# Side-chain swaps in a minibinder against a bacterial DUF4304 domain-containing protein

Target, a bacterial DUF4304 domain-containing protein: MSAKGRELIDSALVPTHVKRPPKKPRFNYIVGFETRWHGGFFYFVAKYASPGPHASSPFFAQPFARFAYQGDGRFRLAYMRHTGQWWEIRSGIDMNEALEIVRQGGLFSP

Starting binder: MLEELLKVVAEEIKDYEELKEEFNSILGLYRKYIYYKKKGEKAKKLYEYYFELFASFLWIFVRRNMHDDKQLMAFVFIVLNQ

The two are predicted to dock like this:
């Protein structure tokens, strides 16, 4: 899991989302990604820089995709709703399919 | 409150063509929500679906493309959870 998650980060997420920092940054921008294992869940987490003058912190972390193992090599996949709640919208899918859904973005966008 | 938020977002991104294109796509989802909401309770499943998509993509868009102002993010969160 962790190795496959790191592979997705390096091969797709970083190239897609991590660009050269702006010279005069106005907006938040992604500086990297990490994975976390917590409470039986595996998370993809985006790391943001917050350059604005009113930012409460220079950086913040945003978990954006959550995997829960079901057994037999199958997973439940959740995105984070605008409410801050996780919503599982796919279940019974193998690891490669779950990783491809995250690669494609949509509701699972960082 | 929501329409005021949309005006603020539009003003913040007005000089960025790629962001304007993305925001317009998100507004398309909002227009679908409004359209089906006017149909009433018989379309509830559908307008709730379009609102969910709209709110989720707007949240992602604002997270990426606005200032990390704790007040603005709290405002966005509150408005989207109406």
């Amino acid at each position: 899991m962790s190795a496959k998650g790191r592979e997705l980060i390096d091969s797709a997420l970083v190239p897609t989302h991590v660009k050269r920092p702006p010279k005069k940054p106005r907006f938040n921008y992604i500086v990297g990604f990490e994975t976390r294992w917590h409470g039986g869940f595996f998370y993809f987490v985006a790391k943001y820089a917050s350059p604005g003058p009113h930012a409460s912190s220079p950086f913040f972390a945003q978990p954006f995709a959550r995997f829960a193992y079901q057994g037999d090599g199958r997973f439940r996949l959740a995105y984070m709703r605008h409410t801050g709640q996780w919503w599982e919208i796919r279940s019974g899918i193998d690891m490669n399919e779950a990783l491809e859904i995250v690669r494609q973005g949509g509701l699972f966008s960082p | 409150m929501l329409e005021e938020l949309l005006k603020v977002v539009a003003e913040e991104i007005k000089d960025y063509e790629e962001l304007k294109e993305e925001f317009n796509s998100i507004l398309g989802l909002y227009r679908k929500y409004i359209y089906y909401k006017k149909k009433g309770e018989k379309a509830k499943k559908l307008y709730e679906y379009y609102f969910e998509l709209f709110a989720s993509f707007l949240w992602i868009f604002v997270r990426r493309n606005m200032h990390d102002d704790k007040q603005l993010m709290a405002f966005v969160f509150i408005v989207l959870n109406q």

All structures and binding effects here were predicted by computation, not measured in a lab.

## Around the target's Arg26–Asn28 loop

The first candidate was E12K, in binder helix 1, where Glu12 formed a salt bridge with target Arg26. Following the swap, the target was predicted to be bound less well than by the parent sequence. No reliable pose emerged. Facing an arginine with another positive charge probably cost this starting interface some needed support.

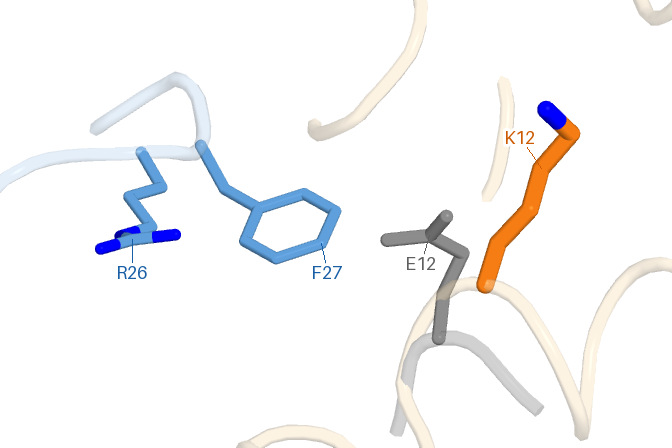
E12K near target Arg26 and Phe27, with the old side chain gray, the new one orange and target residues blue. The close-ups each come from a single predicted structure, whose polar contacts are dashed; the text counts only contacts that most of the models share.

D68N changed a binder loop residue that hydrogen-bonded to target Asn28 and Ser50 and lay against Ala55 and Phe60. It had a neutral influence on predicted binding, so the parent stayed. Asn68 kept both hydrogen bonds, suggesting that the charge was dispensable.

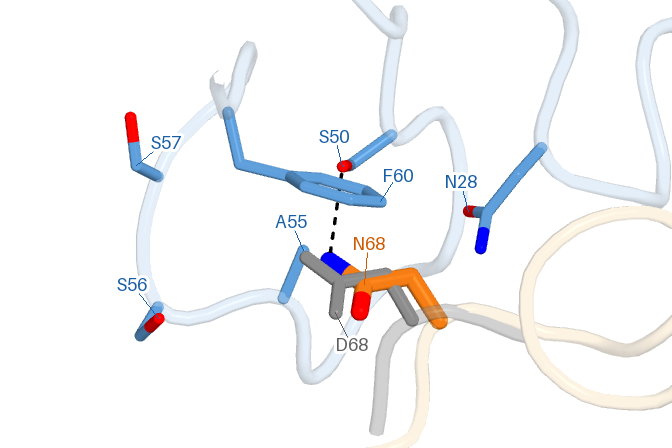
D68N with target Asn28, Ser50, Ala55 and Phe60.

R63E targeted binder helix 3, where Arg63 hydrogen-bonded to target Asn28 and the backbone of Ser109 and Pro110, and touched Tyr48, Phe60 and Gln62. The computed outlook was strongly negative, with no dependable pose. Glutamate is shorter and cannot donate hydrogen bonds to backbone carbonyls, which may explain the loss.

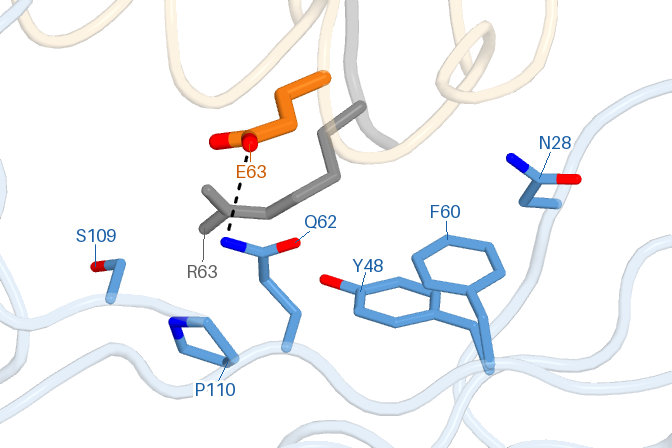
R63E with target Asn28, Tyr48, Phe60, Gln62, Ser109 and Pro110.

Next came F57R with H67S. Binder Phe57 rested on target Gly106 and Leu107, while His67 touched target Arg26 and hydrogen-bonded to its backbone. As far as predicted binding went, the pair was very detrimental, and the complex could not be modelled with confidence. A charge against leucine is a plausible culprit, but the two swaps were not separated.

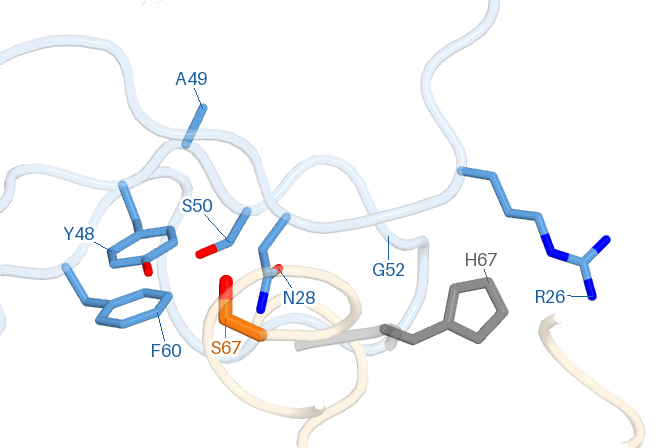
H67S, laid onto the earlier design's pose, near target Arg26, Asn28 and Phe60.

M66W sat at the end of binder helix 3, where Met66 hydrogen-bonded to target Asn28 through its backbone. With it introduced, predicted affinity fell and the pose became uncertain. The bulky indole may have kept the two backbones from approaching.

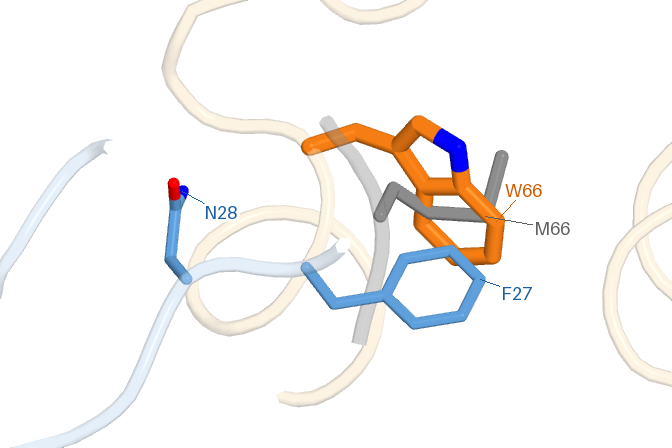
M66W beside target Phe27 and Asn28.

## Helix 3 and the loop that follows it

One candidate combined E52N, S56D and N65Y. Binder Glu52 had a salt bridge to target Arg81, a hydrogen bond to Tyr79 and contact with Trp87. Binder Ser56 only grazed target Tyr79, Arg81, His82 and Leu107, and binder Asn65 hardly reached target Phe27. Following these swaps, the target was predicted to be bound better, and this became the parent sequence.

Asp56 took over the Arg81 salt bridge and hydrogen-bonded to target Tyr79 and His82, while Asn52 hydrogen-bonded to Arg81. Tyr65 settled against target Phe27 and formed a backbone-to-backbone hydrogen bond with Asn28. Both a better-placed acid and a new aromatic contact could have helped.

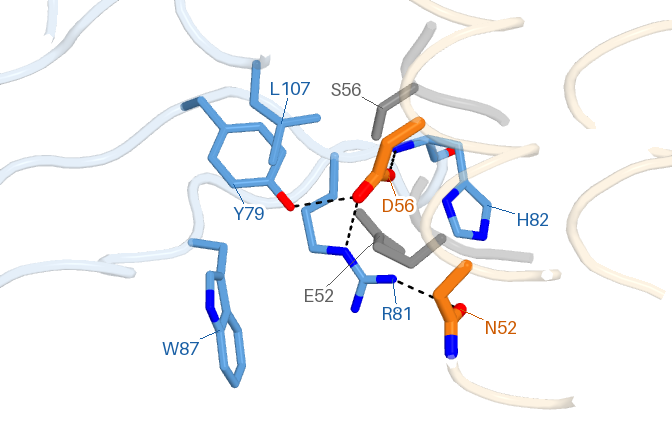
S56D and E52N with target Tyr79, Arg81, His82 and Trp87.

Y65D then replaced that tyrosine, with its contacts to target Phe27 and Asn28. The swap strongly disfavored modelled binding. Asp65 scarcely reached either residue, and binder Tyr16 lost touch with target Arg26. A small, charged side chain seems a poor partner for the phenyl ring, which argues that Tyr65 was doing real work.

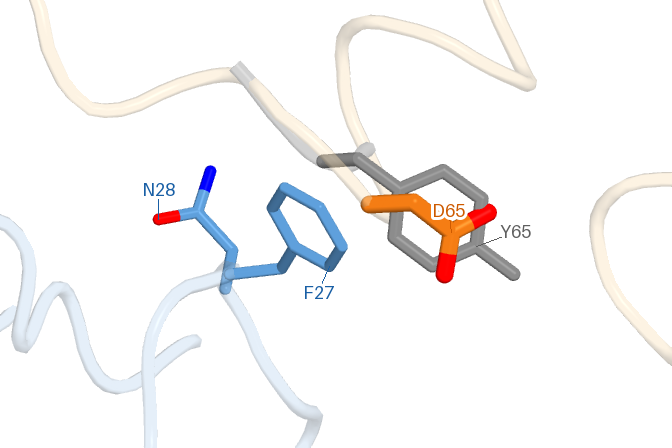
Y65D beside target Phe27 and Asn28.

D68N returned in the new parent, where binder Asp68 hydrogen-bonded to target Asn28 and the Ala55 backbone and touched His54. The predicted outlook was neutral, and Asp68 stayed. Asn68 kept only contact with Ala55, so those hydrogen bonds apparently contributed little.

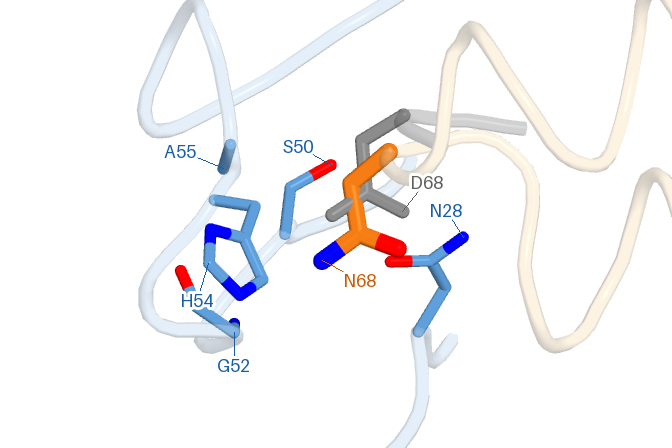
D68N with target Asn28, Ser50, His54 and Ala55.

L53I and F57H changed two binder residues that lay against target Leu107, with Phe57 also covering Gly106. For predicted binding, the combination was detrimental. Ile53 made only glancing contact, while His57 still reached both residues. Either looser packing or a more polar ring on this nonpolar patch could have been responsible.

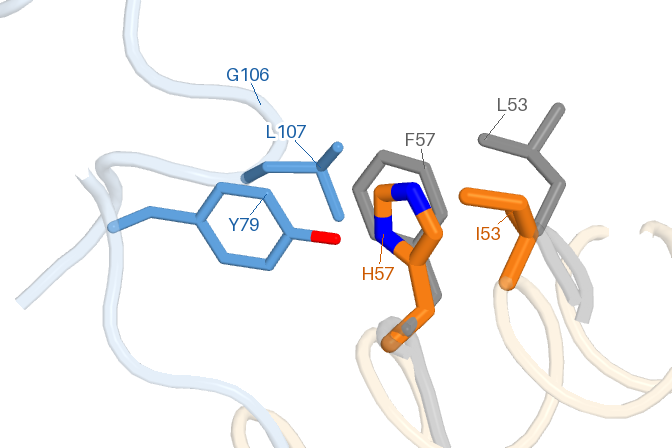
F57H and L53I with target Tyr79, Gly106 and Leu107.

F61K, R63E and H67S came together. Binder Phe61 had no consistent target contact, Arg63 touched target Gln62 and hydrogen-bonded to the Ser109 backbone, and His67 leaned on target Phe60. With these introduced, computed affinity fell. The binder shifted: Lys61 hydrogen-bonded to target Ser109 and Pro110, and Ser67 to Asn28, while Glu63 made almost no contact. Given its earlier result, R63E was the leading suspect.

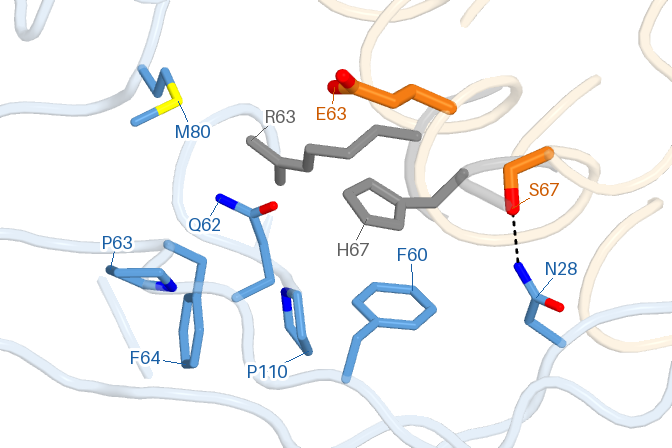
R63E and H67S with target Asn28, Phe60, Gln62 and Pro110.

Another candidate paired F57H, at the target's Gly106–Leu107 patch, with D68N, where the aspartate met target Asn28, His54 and Ala55. Following both, binding was predicted to be weaker than the parent's. His57 kept its neighbors, and Asn68 largely withdrew. Since D68N alone had been neutral, the histidine probably carried the cost.

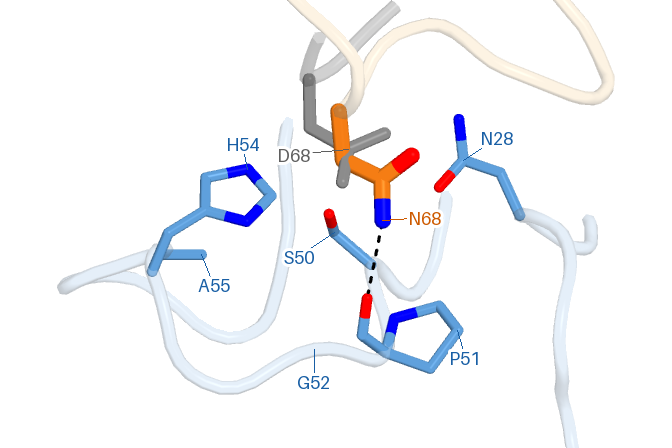
D68N with target Asn28, Ser50, His54 and Ala55.

## Helix 1 and target Arg26

E12K was tried on the current parent, where binder Glu12 still formed its salt bridge with target Arg26. This time its influence on predicted binding was neutral, and it was not kept. Lys12 only brushed Arg26 and Phe27. Perhaps the contacts added at binder positions 56 and 65 had made the bridge less important.

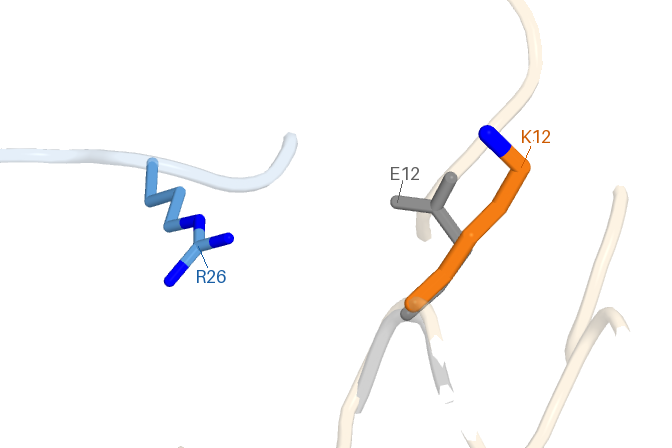
E12K beside target Arg26.

E12K was then combined with L53I, changing both the Arg26 salt bridge and binder Leu53's contact with target Leu107. The modelled outlook was again neutral, leaving the parent in place. Both new side chains made only faint contact. L53I thus looked tolerable, pointing further toward F57H as the problem in their earlier pairing.

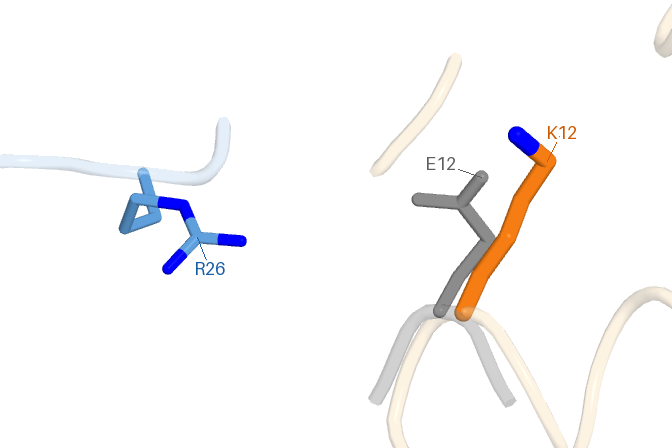
E12K near target Arg26, in the candidate that also carried L53I.

## Helices 3 and 4 and their connecting loop

Y49F, F57H and F61K formed the next candidate. Of these binder residues, only Phe57 steadily touched the target, at Gly106 and Leu107. As far as computed binding went, the set was detrimental. His57 stayed on the patch and neither Phe49 nor Lys61 engaged, but binder Tyr65 lost its hold on target Phe27 and Asn28. The local contacts did not explain that distant change.

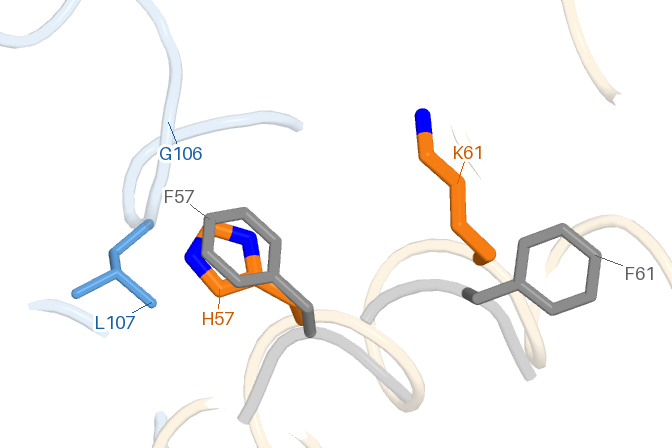
F57H and F61K with target Gly106 and Leu107.

F57H and F61K were next joined by F77W. Alongside Phe57 on its patch and the unengaged Phe61, this replaced a helix 4 residue that rested on target Thr83. With the three introduced, predicted affinity dropped sharply. His57 touched only Leu107, and neither Lys61 nor Trp77 made a lasting contact. The larger ring may have fitted poorly, though it was never tested alone.

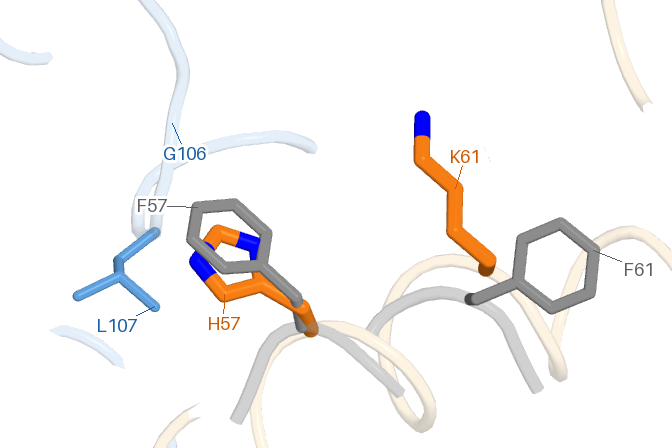
F57H and F61K with target Gly106 and Leu107, in the candidate that also carried F77W.

D69I and N81L replaced two polar binder residues. Asp69 hydrogen-bonded to target His54, and Asn81 to the backbone of target His82. Following these swaps, the target was expected to be bound less well. Ile69 lay against target Phe60 instead, and Leu81 lost contact. Neither side chain can hydrogen-bond, a likely reason for the decline.

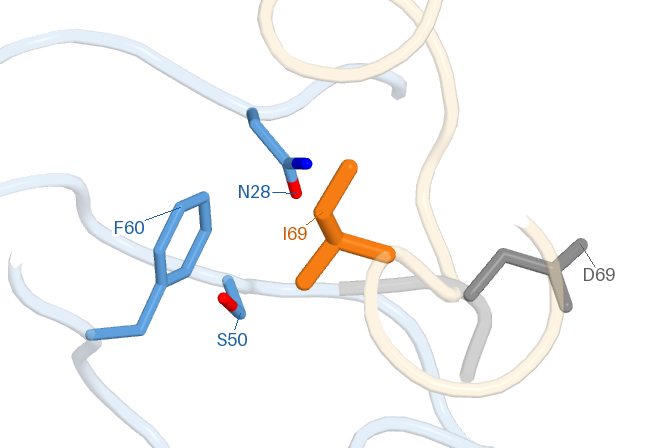
D69I near target Asn28, Ser50 and Phe60, with the old binder laid onto the new pose.

F57H was also paired with R63E, altering the binder's contacts with target Gly106 and Leu107 and with Gln62 and Ser109. Together they strongly disfavored predicted binding. His57 remained in place, but Glu63 lost the Ser109 hydrogen bond and merely skimmed target Phe60 and Gln62. This fitted the idea that position 63 needs a long hydrogen-bond donor.

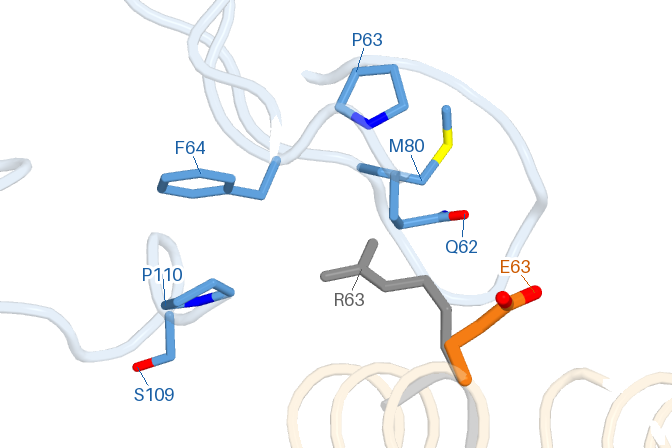
R63E with target Gln62, Ser109 and Pro110.

L53I then came with W59Y. Binder Leu53 touched target Leu107, and Trp59 touched target His82. The computed outlook was positive, and both swaps entered the parent sequence. Ile53 had only light contact with Leu107, whereas Tyr59 spread across target Met80, Arg81 and His82. The smaller ring plausibly fitted this strand better, although W59Y was not tested alone.

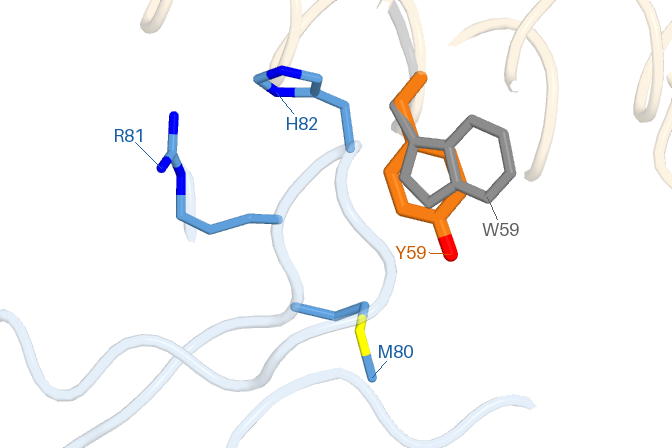
W59Y with target Met80, Arg81 and His82.

H67S was tried by itself, replacing the binder loop histidine that leaned on target Phe60. For predicted binding it was beneficial, and it was kept. Ser67 hydrogen-bonded to target Asn28, and binder Asp68 and Asp69 regained contact with target His54. A small polar residue probably let the loop sit closer. The two earlier candidates containing H67S had likely been dragged down by their other swaps.

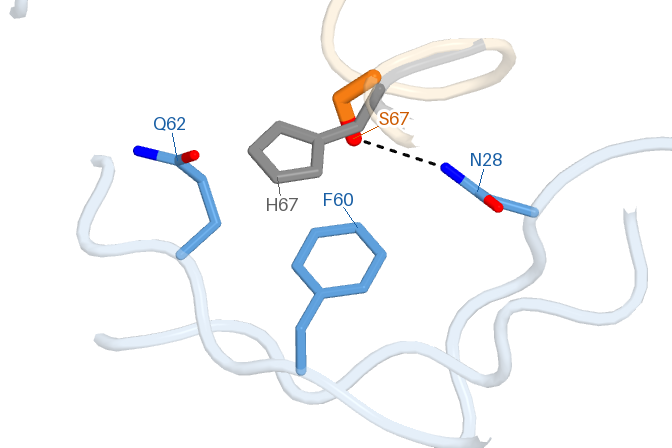
H67S with target Asn28, Phe60 and Gln62.

## The whole interface

That last candidate was the best overall, carrying E52N, L53I, S56D, W59Y, N65Y and H67S. It was predicted to bind far better than the starting design, with a confidently modelled interface.

Final binder: MLEELLKVVAEEIKDYEELKEEFNSILGLYRKYIYYKKKGEKAKKLYEYYFNIFADFLYIFVRRYMSDDKQLMAFVFIVLNQ

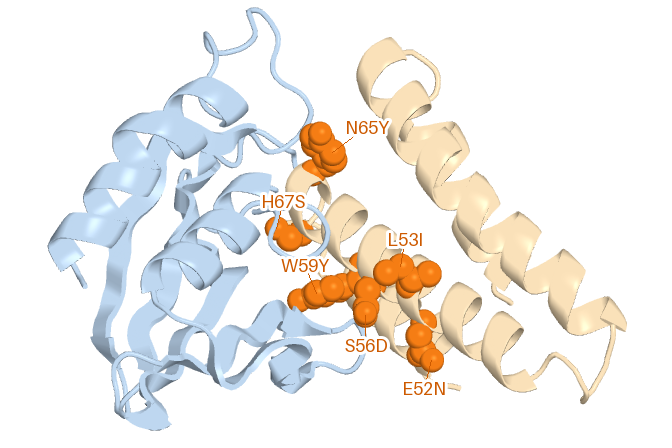
The final complex, with the target pale blue, the binder pale orange and side chains that differ from the start as orange spheres.

The predictions favor an interface carried mainly by binder helix 3. The clearest preferences are for tyrosine at position 65 against target Phe27, arginine at 63 reaching the target backbone around Ser109, and a small hydrogen-bonding residue at 67 beside target Asn28. Along the target's Tyr79–His82 stretch, they favor aspartate at 56, asparagine at 52 and tyrosine at 59, though these were only tested in combinations. The target's Gly106–Leu107 patch appears to want nonpolar partners: phenylalanine at 57, and leucine or isoleucine at 53.

They disfavor acids at binder positions 63 and 65 and tryptophan at 66. On evidence from combined swaps, it also looks best to avoid histidine or arginine at 57, tryptophan at 77, and making both 69 and 81 hydrophobic. Position 68 accepts aspartate or asparagine, and the Glu12 salt bridge to target Arg26 is predicted to matter less once the rest of the interface is better supported.